Interviewer: What surface of the target does this antibody Fv cover?

Designer: The target is a flavin reductase family protein from Actinomycetes. The Fv covers an acidic loop, the end of a helix with the turn that follows, and neighboring strands and loops. Every structure and every effect on binding described here comes from computation, with nothing measured.

Interviewer: The target sequence is: MSRLAGGVALVAAHDPDEGAAGEDVGMTATAFLSVSLTPPMVLISVRTGSRMGDLLEGQPLWAVSVLAEGQRQTAGRFAMRNRISDRLLFADLPHERGPRSGAPLVTGALANVECRTASRVEAGDHTLVIGHVLAAHLPSPGARPLIHFKGRYETLG

The starting Fv is: VH: EVQLVESGGGLVQPGGSLKLSCAASGFTFSDKSINWVRQAPGKGLEWVARIITKKNDYDTYYADSVKDRFTISRDDSKNTAYLQMNNLKTEDTAVYYCARREIKPGKSSYYWGQGTLVTVSS VL: QTVVTQEPSLTVSPGGTVTLTCGSSTGAVTEGYYPNWVQQKPGQAPRGLIGSTYLKGSGTPARFSGSLLGGKAALTLSGVQPEDEAEYYCLLIHGDLRVFGGGTKLTVL

Co-folded model of the target and the binder:
Amino acid sequence: MSRLAGGVALVAAHDPDEGAAGEDVGMTATAFLSVSLTPPMVLISVRTGSRMGDLLEGQPLWAVSVLAEGQRQTAGRFAMRNRISDRLLFADLPHERGPRSGAPLVTGALANVECRTASRVEAGDHTLVIGHVLAAHLPSPGARPLIHFKGRYETLG
Amino acid sequence: EVQLVESGGGLVQPGGSLKLSCAASGFTFSDKSINWVRQAPGKGLEWVARIITKKNDYDTYYADSVKDRFTISRDDSKNTAYLQMNNLKTEDTAVYYCARREIKPGKSSYYWGQGTLVTVSS
Amino acid sequence: QTVVTQEPSLTVSPGGTVTLTCGSSTGAVTEGYYPNWVQQKPGQAPRGLIGSTYLKGSGTPARFSGSLLGGKAALTLSGVQPEDEAEYYCLLIHGDLRVFGGGTKLTVL
């Protein structure tokens, strides 16, 4: 799979049960797909039993930010096994509160998509989460994508 | 079956103290935030306090009306949450409920206990 | 300070359909307000019915449905039964806001 080049996304969701005003959870993902145009639907893959996996069992609202090439450090920080808390990671990350999802939308990303869970499919040690698109935004439509290839972050051309 | 059972209510004079308990069963208690919500006689529901899980350092949050007088706590080994109420006022008279959010795939609401009555009167 | 507004009372005939609404003084209610609906009958504890706008709780009868309508959260009862006579509260959660509405008394006659 390391030879499959892919865009890098940050999946984010808000946990309203934690913290004073809730708490944000994030994960870096390369499994983000468009699966329907009418109605608009997308898919993410989340490791079963992960913080995000557990949150999304009860939180139907989430967002995906398609990362730009200049956001490599952000992708790396959310992908680290022993990373600092997500609260601290989001404190350092420019973002805006998604009005439909309540999730953080990364500033400067190629796109932000706010979603509501439509269905879930167990797939081994992962869960596929299919979402209805509630809103889509293009904060930096001319930005170049962050790419994951051969186990590292790359850029186009 | 999820159950939340409150106890410890009673009659107390203004300035007094009471400690309420919320005994939980039917779920993994340590994984869930616990809320206290109260209802004064003939009135609506009012959120009072919330305590979150060990992985978030058992942080606590309070409504302004009870801040510095009430302390929420939990003992995960006993599946029990507590509300220590100090310096009670007549306006604290209410039925006190504990509640937690239902977290299951495709389902969402709150589970509620039966409530315990606190009367603050001379 | 945020005010969460519900109709004070509504009346419906058995078998009828009624929609209760829940508005916020802060603006249009979206899914990100996590609207929750709670039923309470006289002398009883509250019972959760709906969370996160649309999702039923365990044991919530099928005749209850949640939605957004005209910038408000909505609870619709289709095929109302006499035992649905109760007070209905909405709860909105947005940022550090955790506010119940004043409740709607539903009369079934």
């Amino acid at each position: 799979m390391s030879r499959l080049a892919g865009g890098v996304a940050l999946v984010a969701a808000h946990d309203p049960d934690e913290g004073a005003a809730g708490e944000d959870v994030g994960m870096t993902a390369t499994a983000f797909l468009s699966v329907s145009l009418t109605p608009p639907m997308v898919l993410i893959s989340v490791r079963t039993g992960s913080r995000m996996g557990d949150l999304l069992e009860g939180q139907p609202l989430w967002a995906v930010s398609v990362l730009a090439e200049g956001q490599r450090q952000t992708a790396g920080r959310f992908a680290m096994r022993n990373r600092i808390s997500d609260r601290l990671l989001f404190a350092d990350l420019p973002h805006e509160r998604g009005p439909r999802s309540g999730a953080p939308l990364v500033t400067g990303a190629l796109a932000n998509v706010e979603c509501r869970t439509a269905s879930r499919v167990e797939a081994g040690d992962h869960t596929l989460v299919i979402g209805h698109v509630l809103a889509a935004h293009l904060p930096s439509p001319g930005a170049r994508p962050l790419i994951h290839f051969k186990g590292r972050y790359e850029t186009l051309g | 079956e999820v159950q939340l059972v409150e106890s410890g209510g009673g009659l107390v004079q203004p300035g007094g103290s009471l400690k309420l308990s919320c005994a939980a069963s039917g779920f993994t208690f340590s994984d869930k935030s616990i809320n206290w919500v109260r209802q004064a006689p003939g009135k609506g529901l009012e959120w009072v306090a919330r305590i979150i899980t060990k992985k978030n350092d058992y942080d606590t949050y309070y409504a302004d009306s009870v801040k510095d007088r009430f302390t929420i706590s939990r003992d995960d080994s006993k599946n029990t949450a507590y509300l220590q109420m100090n310096n009670l006022k007549t306006e604290d008279t209410a039925v006190y409920y504990c509640a937690r959010r239902e977290i299951k795939p495709g389902k969402s609401s709150y589970y509620w206990g039966q409530g315990t009555l606190v009367t603050v009167s001379s | 300070q945020t005010v969460v507004t519900q109709e004070p009372s509504l009346t419906v005939s058995p078998g009828g359909t009624v929609t209760l609404t829940c508005g916020s003084s802060t603006g249009a209610v979206t899914e990100g307000y996590y609207p929750n609906w709670v039923q309470q009958k006289p002398g009883q504890a509250p019972r959760g019915l709906i969370g996160s706008t649309y999702l039923k709780g365990s044991g919530t009868p099928a005749r209850f449905s949640g939605s957004l309508l005209g910038g408000k959260a909505a609870l619709t009862l289709s095929g109302v039964q006499p035992e649905d006579e109760a007070e209905y509260y909405c709860l909105l959660i947005h940022g550090d806001l955790r506010v119940f509405g004043g409740g709607t008394k539903l009369t079934v006659l």

Numbering is sequential along each chain, with binder residues marked VH or VL and unmarked residues belonging to the target. What happens with VL Asp96Ala, in CDR-L3?

Designer: It is predicted to improve binding and becomes the baseline, the design that later mutations build on and are compared with. Both side chains only graze target Ala20 and Ala21. Elsewhere, VH Thr53 gains a hydrogen bond to Glu18, while VH Arg101 loses one to the Gly58 backbone. Removing a negative charge near an acidic loop may be what helps.

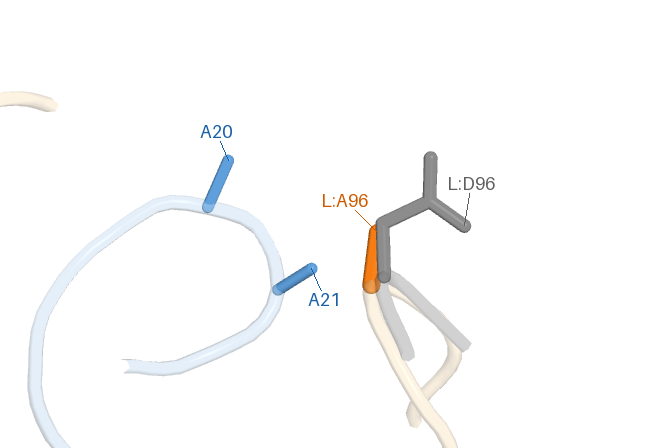
VL Asp96Ala beside target Ala20 and Ala21, with the old side chain gray, the new one orange and target residues blue. Dashes in these pictures mark polar contacts in a single prediction; a bond that most other predictions lack is treated as absent in the text.

Interviewer: What about VH Ser33Pro in CDR-H1, together with VH Ile103Arg and VH Pro105Arg in CDR-H3?

Designer: Predicted affinity rises, and all three join the baseline. VH Ile103 rests against target Gly58; the arginine keeps that contact, adds Glu57, and forms salt bridges with Asp15 and Asp17. VH Pro105 hardly reaches the target, whereas its replacement makes a backbone hydrogen bond to Glu57 and a salt bridge with Glu122. VH Gly106 and VH Lys107 also gain backbone bonds to Glu57, though VH Pro33 gives up the serine's bond to the Asp17 backbone. Charge pairing is a plausible cause, but this design does not separate the mutations.

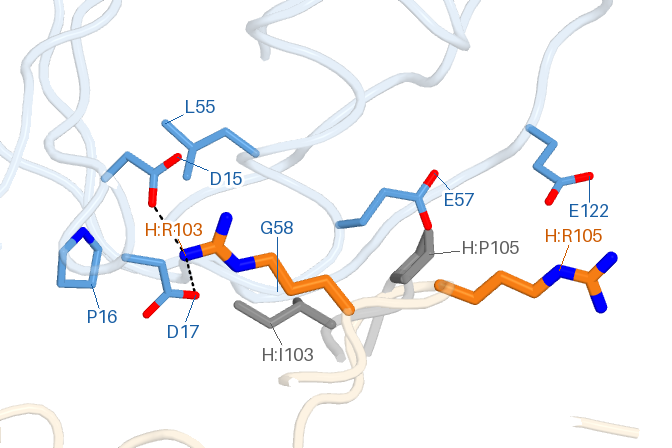
VH Ile103Arg and VH Pro105Arg with target Asp15, Asp17, Glu57, Gly58 and Glu122, the old binder laid onto the new pose.

Interviewer: And VH Lys104Asp, between those arginines?

Designer: That is computed to be unfavorable, so the lysine stays. It only brushes target Glu57, while aspartate puts a negative charge close to that glutamate, probably causing repulsion.

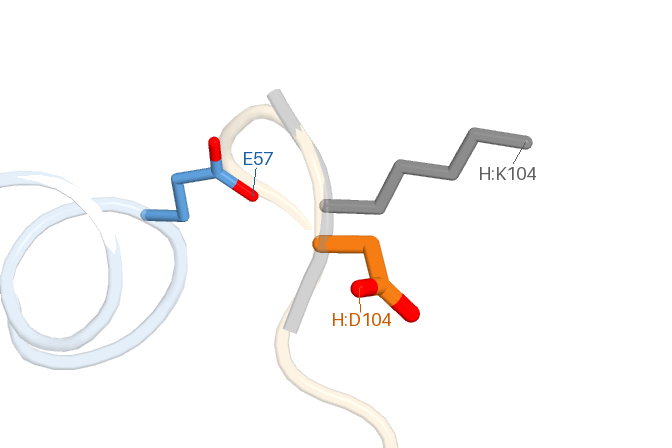
VH Lys104Asp beside target Glu57.

Interviewer: How does a design with VH Gly106Tyr, VL Tyr34Met and VL Gly95Leu fare?

Designer: It is predicted to bind worse and is set aside. VH Tyr106 keeps the backbone bond to target Glu57 and lies against Glu57 and Arg120, but VH Lys107 loses its own bond. In CDR-L1, VL Met34 retains the contact with Pro16 while losing the tyrosine's packing and hydrogen bond with Gln59. VL Leu95 reaches Arg97, where glycine merely skims Ala20 and Ala21. The blame cannot be assigned from this combination.

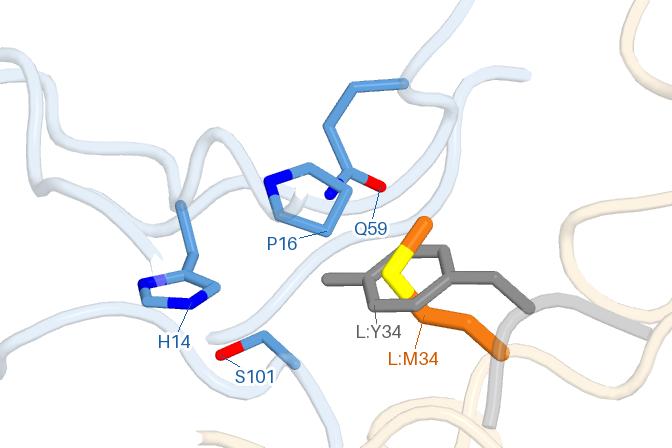
VL Tyr34Met among target His14, Pro16, Gln59 and Ser101.

Interviewer: What does VH Arg50Tyr do in CDR-H2?

Designer: Predicted affinity falls sharply, and the baseline stands. Arginine hydrogen bonds to the target backbone at Asp17, Gly19 and Ala20, and tyrosine scarcely touches them. A single hydroxyl presumably cannot replace a guanidinium group that donates bonds in several directions. A new salt bridge from VL Arg98 to Asp17 does not make up the difference.

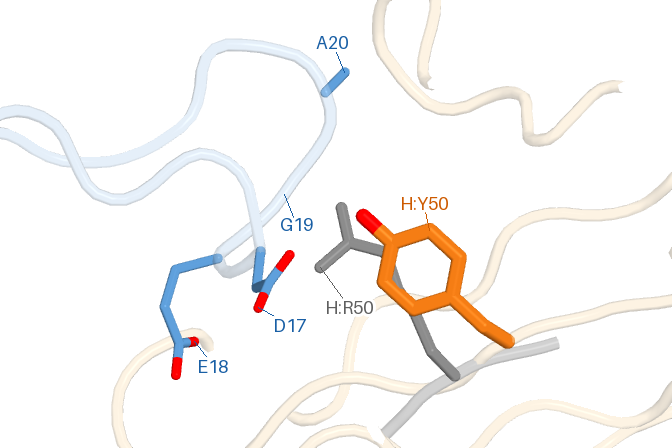
VH Arg50Tyr beside target Asp17, Glu18, Gly19 and Ala20.

Interviewer: And VL Tyr34Asn?

Designer: It is predicted to impair binding, so tyrosine remains. The ring lies against target Pro16 and Gln59 and the residue hydrogen bonds to Gln59, while asparagine only grazes Pro16. Although polar, it seems too short to do the same work. VL Glu31 also loses its salt bridge with Arg116.

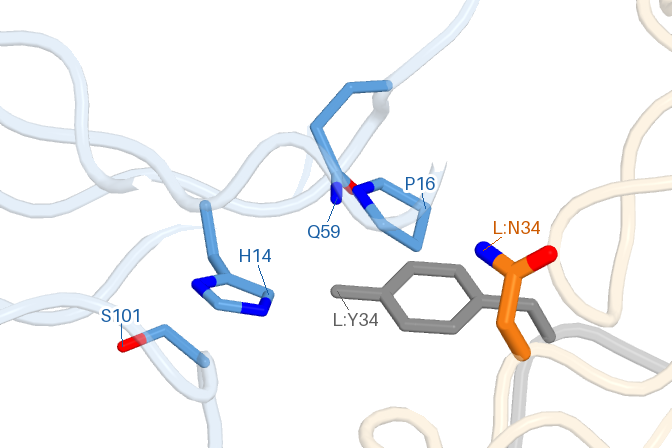
VL Tyr34Asn with target His14, Pro16, Gln59 and Ser101.

Interviewer: Suppose VH Pro33Tyr, VH Arg50Thr and VH Gly106Asp come together?

Designer: The design is predicted to bind far worse and is dropped. It has no reliable modelled placement on the target, so its contacts are unknown. Removing VH Arg50, which holds the acidic loop's backbone, is a reasonable suspect given the tyrosine result there, but either other mutation could contribute.

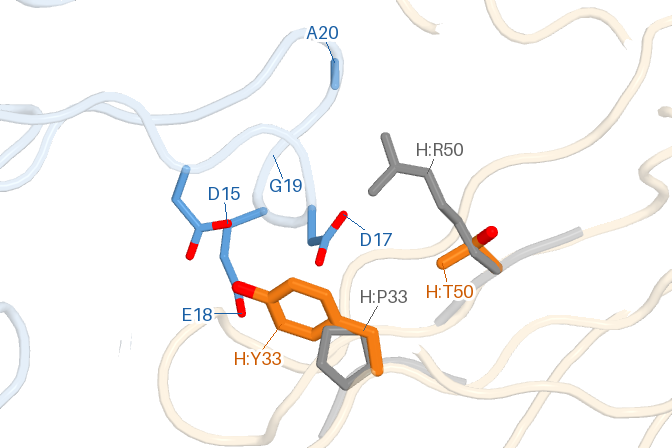
VH Arg50Thr and VH Pro33Tyr, laid onto the earlier design's pose, near target Asp15 and Asp17 through Ala20.

Interviewer: What about VH Gly106Pro alone?

Designer: This mutation is predicted to be deleterious and is not kept. Glycine bonds backbone to backbone with target Glu57, whereas proline makes no stable contact, and both VH Arg105 and VH Lys107 lose their backbone bonds to Glu57. Proline lacks an amide hydrogen and restricts the backbone, and either feature could disturb this stretch.

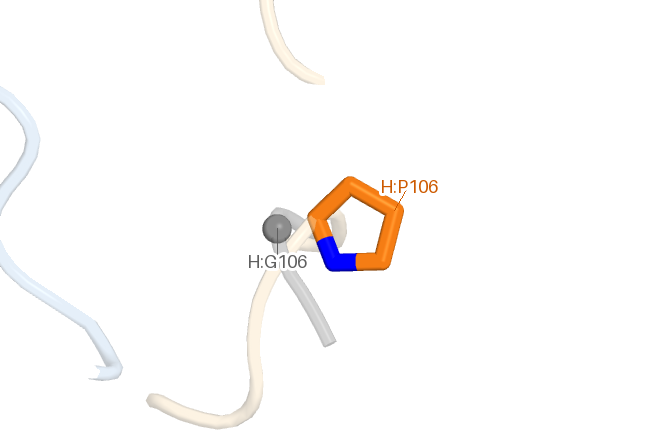
VH Gly106Pro, the old binder laid onto the new pose, with no target residue close enough to draw.

Interviewer: And VH Gly106Ala?

Designer: Predicted affinity falls, so glycine stays. Alanine preserves its own backbone bond to target Glu57, but the one from VH Lys107 disappears. Even a methyl group may shift the loop's preferred shape.

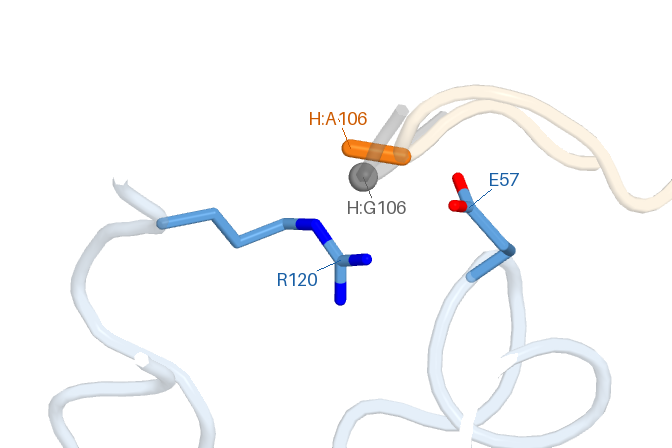
VH Gly106Ala near target Glu57 and Arg120.

Interviewer: Also in CDR-H3, what comes of VH Arg101Tyr?

Designer: It is computed to be strongly unfavorable, leaving the baseline unchanged. Arginine lies against target Asp17 and forms a salt bridge with it; tyrosine makes only glancing contact. VH Arg103 loses its bridge to Asp17 too, and VH Lys107 its bond to Glu57. Depriving the aspartate of both positive partners likely explains much of the cost.

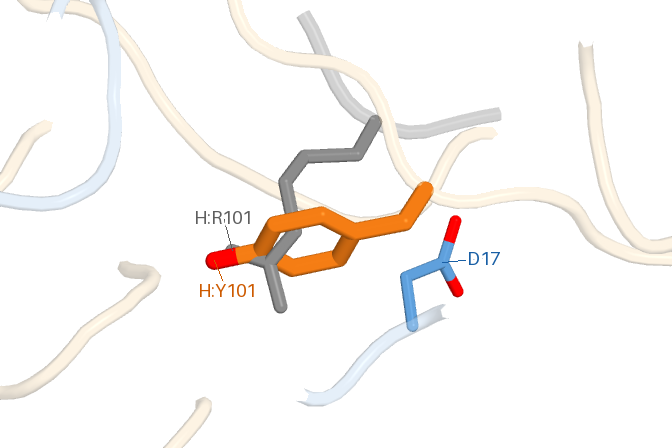
VH Arg101Tyr beside target Asp17.

Interviewer: How about VH Asn56Arg, VH Arg105Tyr and VL Arg98Lys together?

Designer: Predicted affinity falls steeply, and none is carried forward. In CDR-H2, VH Arg56 trades a hydrogen bond to target Glu18 for salt bridges with Glu18 and Glu23, but approaches the positive Arg51. VH Tyr105 loses the Glu122 bridge and the backbone bond to Glu57, and VL Lys98 loses the arginine's bond to the Pro16 backbone. Added salt bridges do not guarantee a net gain, though each mutation's share is unresolved.

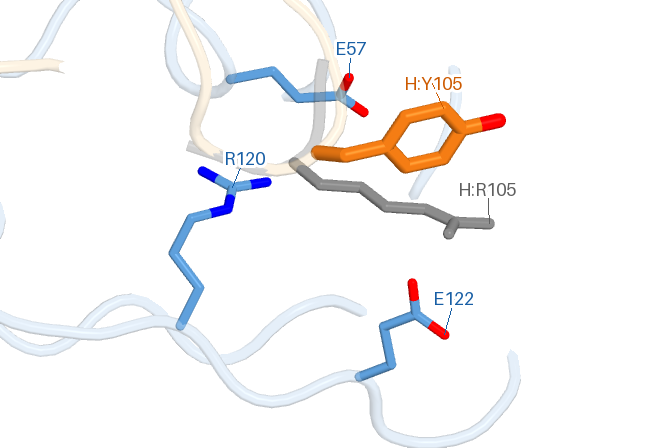
VH Arg105Tyr with target Glu57, Arg120 and Glu122.

Interviewer: What does VL Tyr34Met do by itself?

Designer: It is predicted to impair binding severely and is rejected. Methionine again keeps target Pro16 and loses Gln59, and the VH Lys107 bond to Glu57 goes as well. With the asparagine result, this suggests the site favors a ring with a polar tip that reaches Gln59. The earlier triple design containing this mutation suffers less, so its companions may partly compensate.

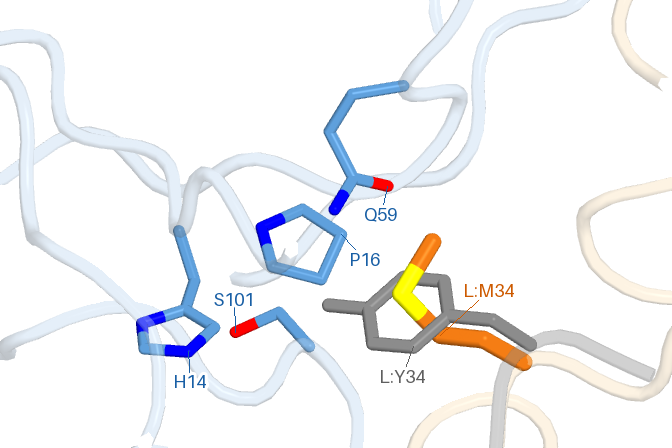
VL Tyr34Met beside target His14, Pro16, Gln59 and Ser101.

Interviewer: And the combination of VH Arg103Leu, VH Lys104Gly and VH Ser108Asn?

Designer: That design is predicted to bind much worse, so the baseline holds. VH Leu103 still meets target Gly58 but cannot form the salt bridges to Asp15 and Asp17. VH Gly104, like the lysine, hardly touches the target. VH Asn108 turns a faint contact with Gly58 into a hydrogen bond to its backbone, while VH Lys107 loses its bond to Glu57. The missing bridges are the likeliest cause, though they are not isolated here.

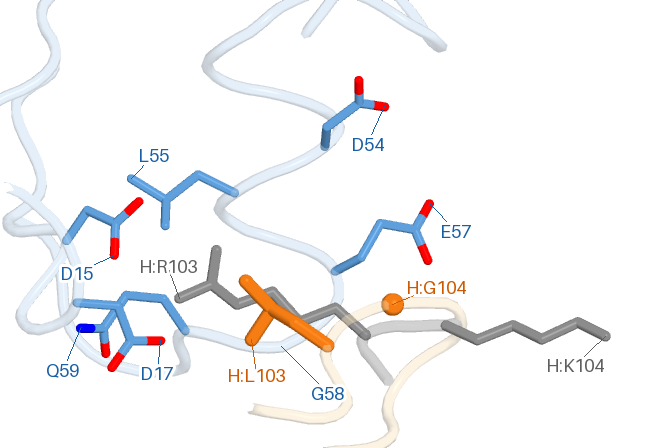
VH Arg103Leu and VH Lys104Gly near target Asp15, Asp17, Glu57 and Gly58.

Interviewer: What happens with VH Gly106Asn?

Designer: It is computed to be unfavorable and is left out. Asparagine keeps the backbone bond to target Glu57 and adds packing against Arg120, with nothing lost elsewhere, so the contacts do not explain the result. Since proline, alanine and asparagine all fall short, the loop may need a conformation that glycine adopts most easily.

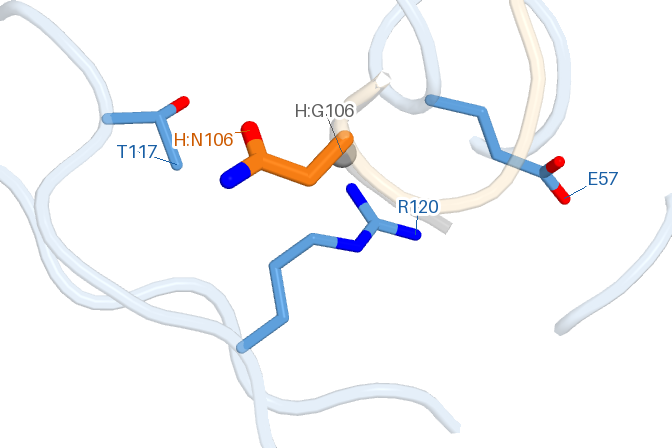
VH Gly106Asn with target Glu57, Thr117 and Arg120.

Interviewer: And VH Arg103Leu on its own?

Designer: It is predicted to be highly deleterious, and arginine stays. Leucine retains only the packing against target Gly58, losing Glu57 and both aspartate bridges, and VH Lys107 again lets go of Glu57. This mutation suffices for a large predicted loss, supporting the idea that the position needs reach and positive charge.

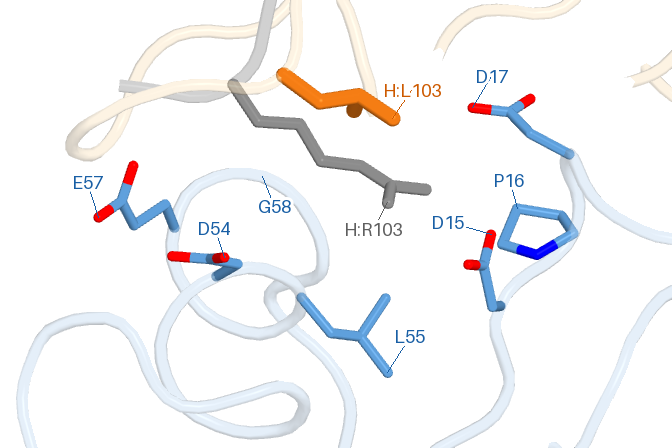
VH Arg103Leu among target Asp15, Asp17, Glu57 and Gly58.

Interviewer: What about VL Gly32Thr, in CDR-L1?

Designer: It is predicted to be beneficial and enters the baseline. Glycine only skims target Leu61; threonine also lightly touches Pro99, Arg100, Ser101 and Gly102. It may fill a little space at the rim or steady its loop, but no firm new contact accounts for the gain.

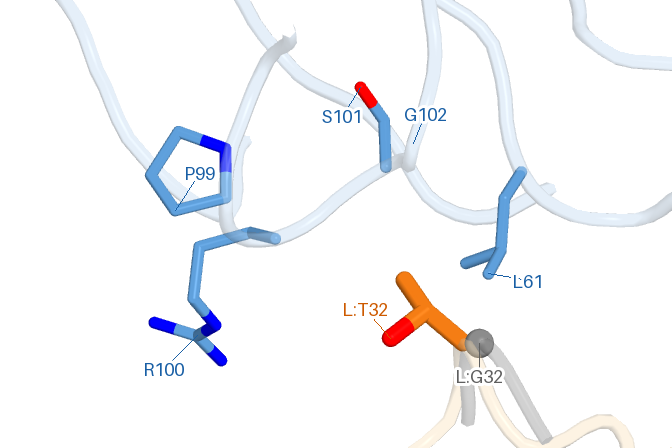
VL Gly32Thr beside target Leu61 and Pro99 through Gly102.

Interviewer: Which design comes out best overall?

Designer: The one carrying VH Ser33Pro, VH Ile103Arg, VH Pro105Arg, VL Gly32Thr and VL Asp96Ala. It is predicted to bind far better than the start, with a confidently modelled interface.

Its sequence is: VH: EVQLVESGGGLVQPGGSLKLSCAASGFTFSDKPINWVRQAPGKGLEWVARIITKKNDYDTYYADSVKDRFTISRDDSKNTAYLQMNNLKTEDTAVYYCARRERKRGKSSYYWGQGTLVTVSS VL: QTVVTQEPSLTVSPGGTVTLTCGSSTGAVTETYYPNWVQQKPGQAPRGLIGSTYLKGSGTPARFSGSLLGGKAALTLSGVQPEDEAEYYCLLIHGALRVFGGGTKLTVL

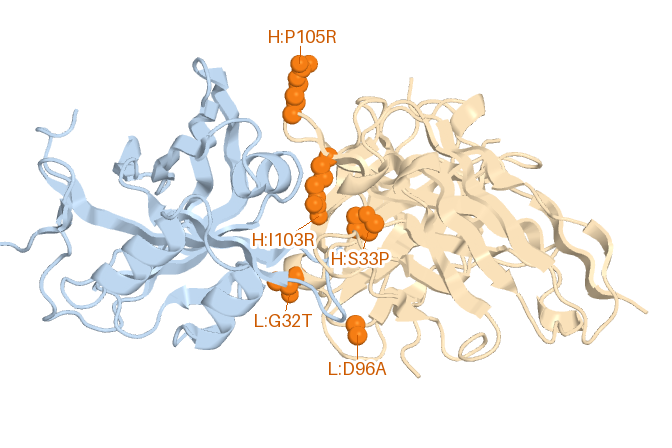
The whole final complex, with the target pale blue, the binder pale orange and side chains that differ from the start as orange spheres.

Interviewer: So what does this target want from a binder?

Designer: The predictions favor arginines around its acidic loop: VH Arg50 for the backbone of Asp17, Gly19 and Ala20, VH Arg101 for Asp17, and VH Arg103 for Asp15 and Asp17. An uncharged replacement at any one of them carries a large predicted cost. VH Arg105 adds a bridge to Glu122, although its contribution is never isolated.

They also favor glycine at VH 106, where CDR-H3 bonds to the backbone of target Glu57, and tyrosine at VL 34, against Pro16 and Gln59. Where contact is light, they prefer the small, neutral VL Ala96 and VL Thr32. They argue against acidic side chains at VH 104 or VL 96, against adding a side chain at VH 106, and against giving up the VL 34 tyrosine or the arginines that hold the acidic loop.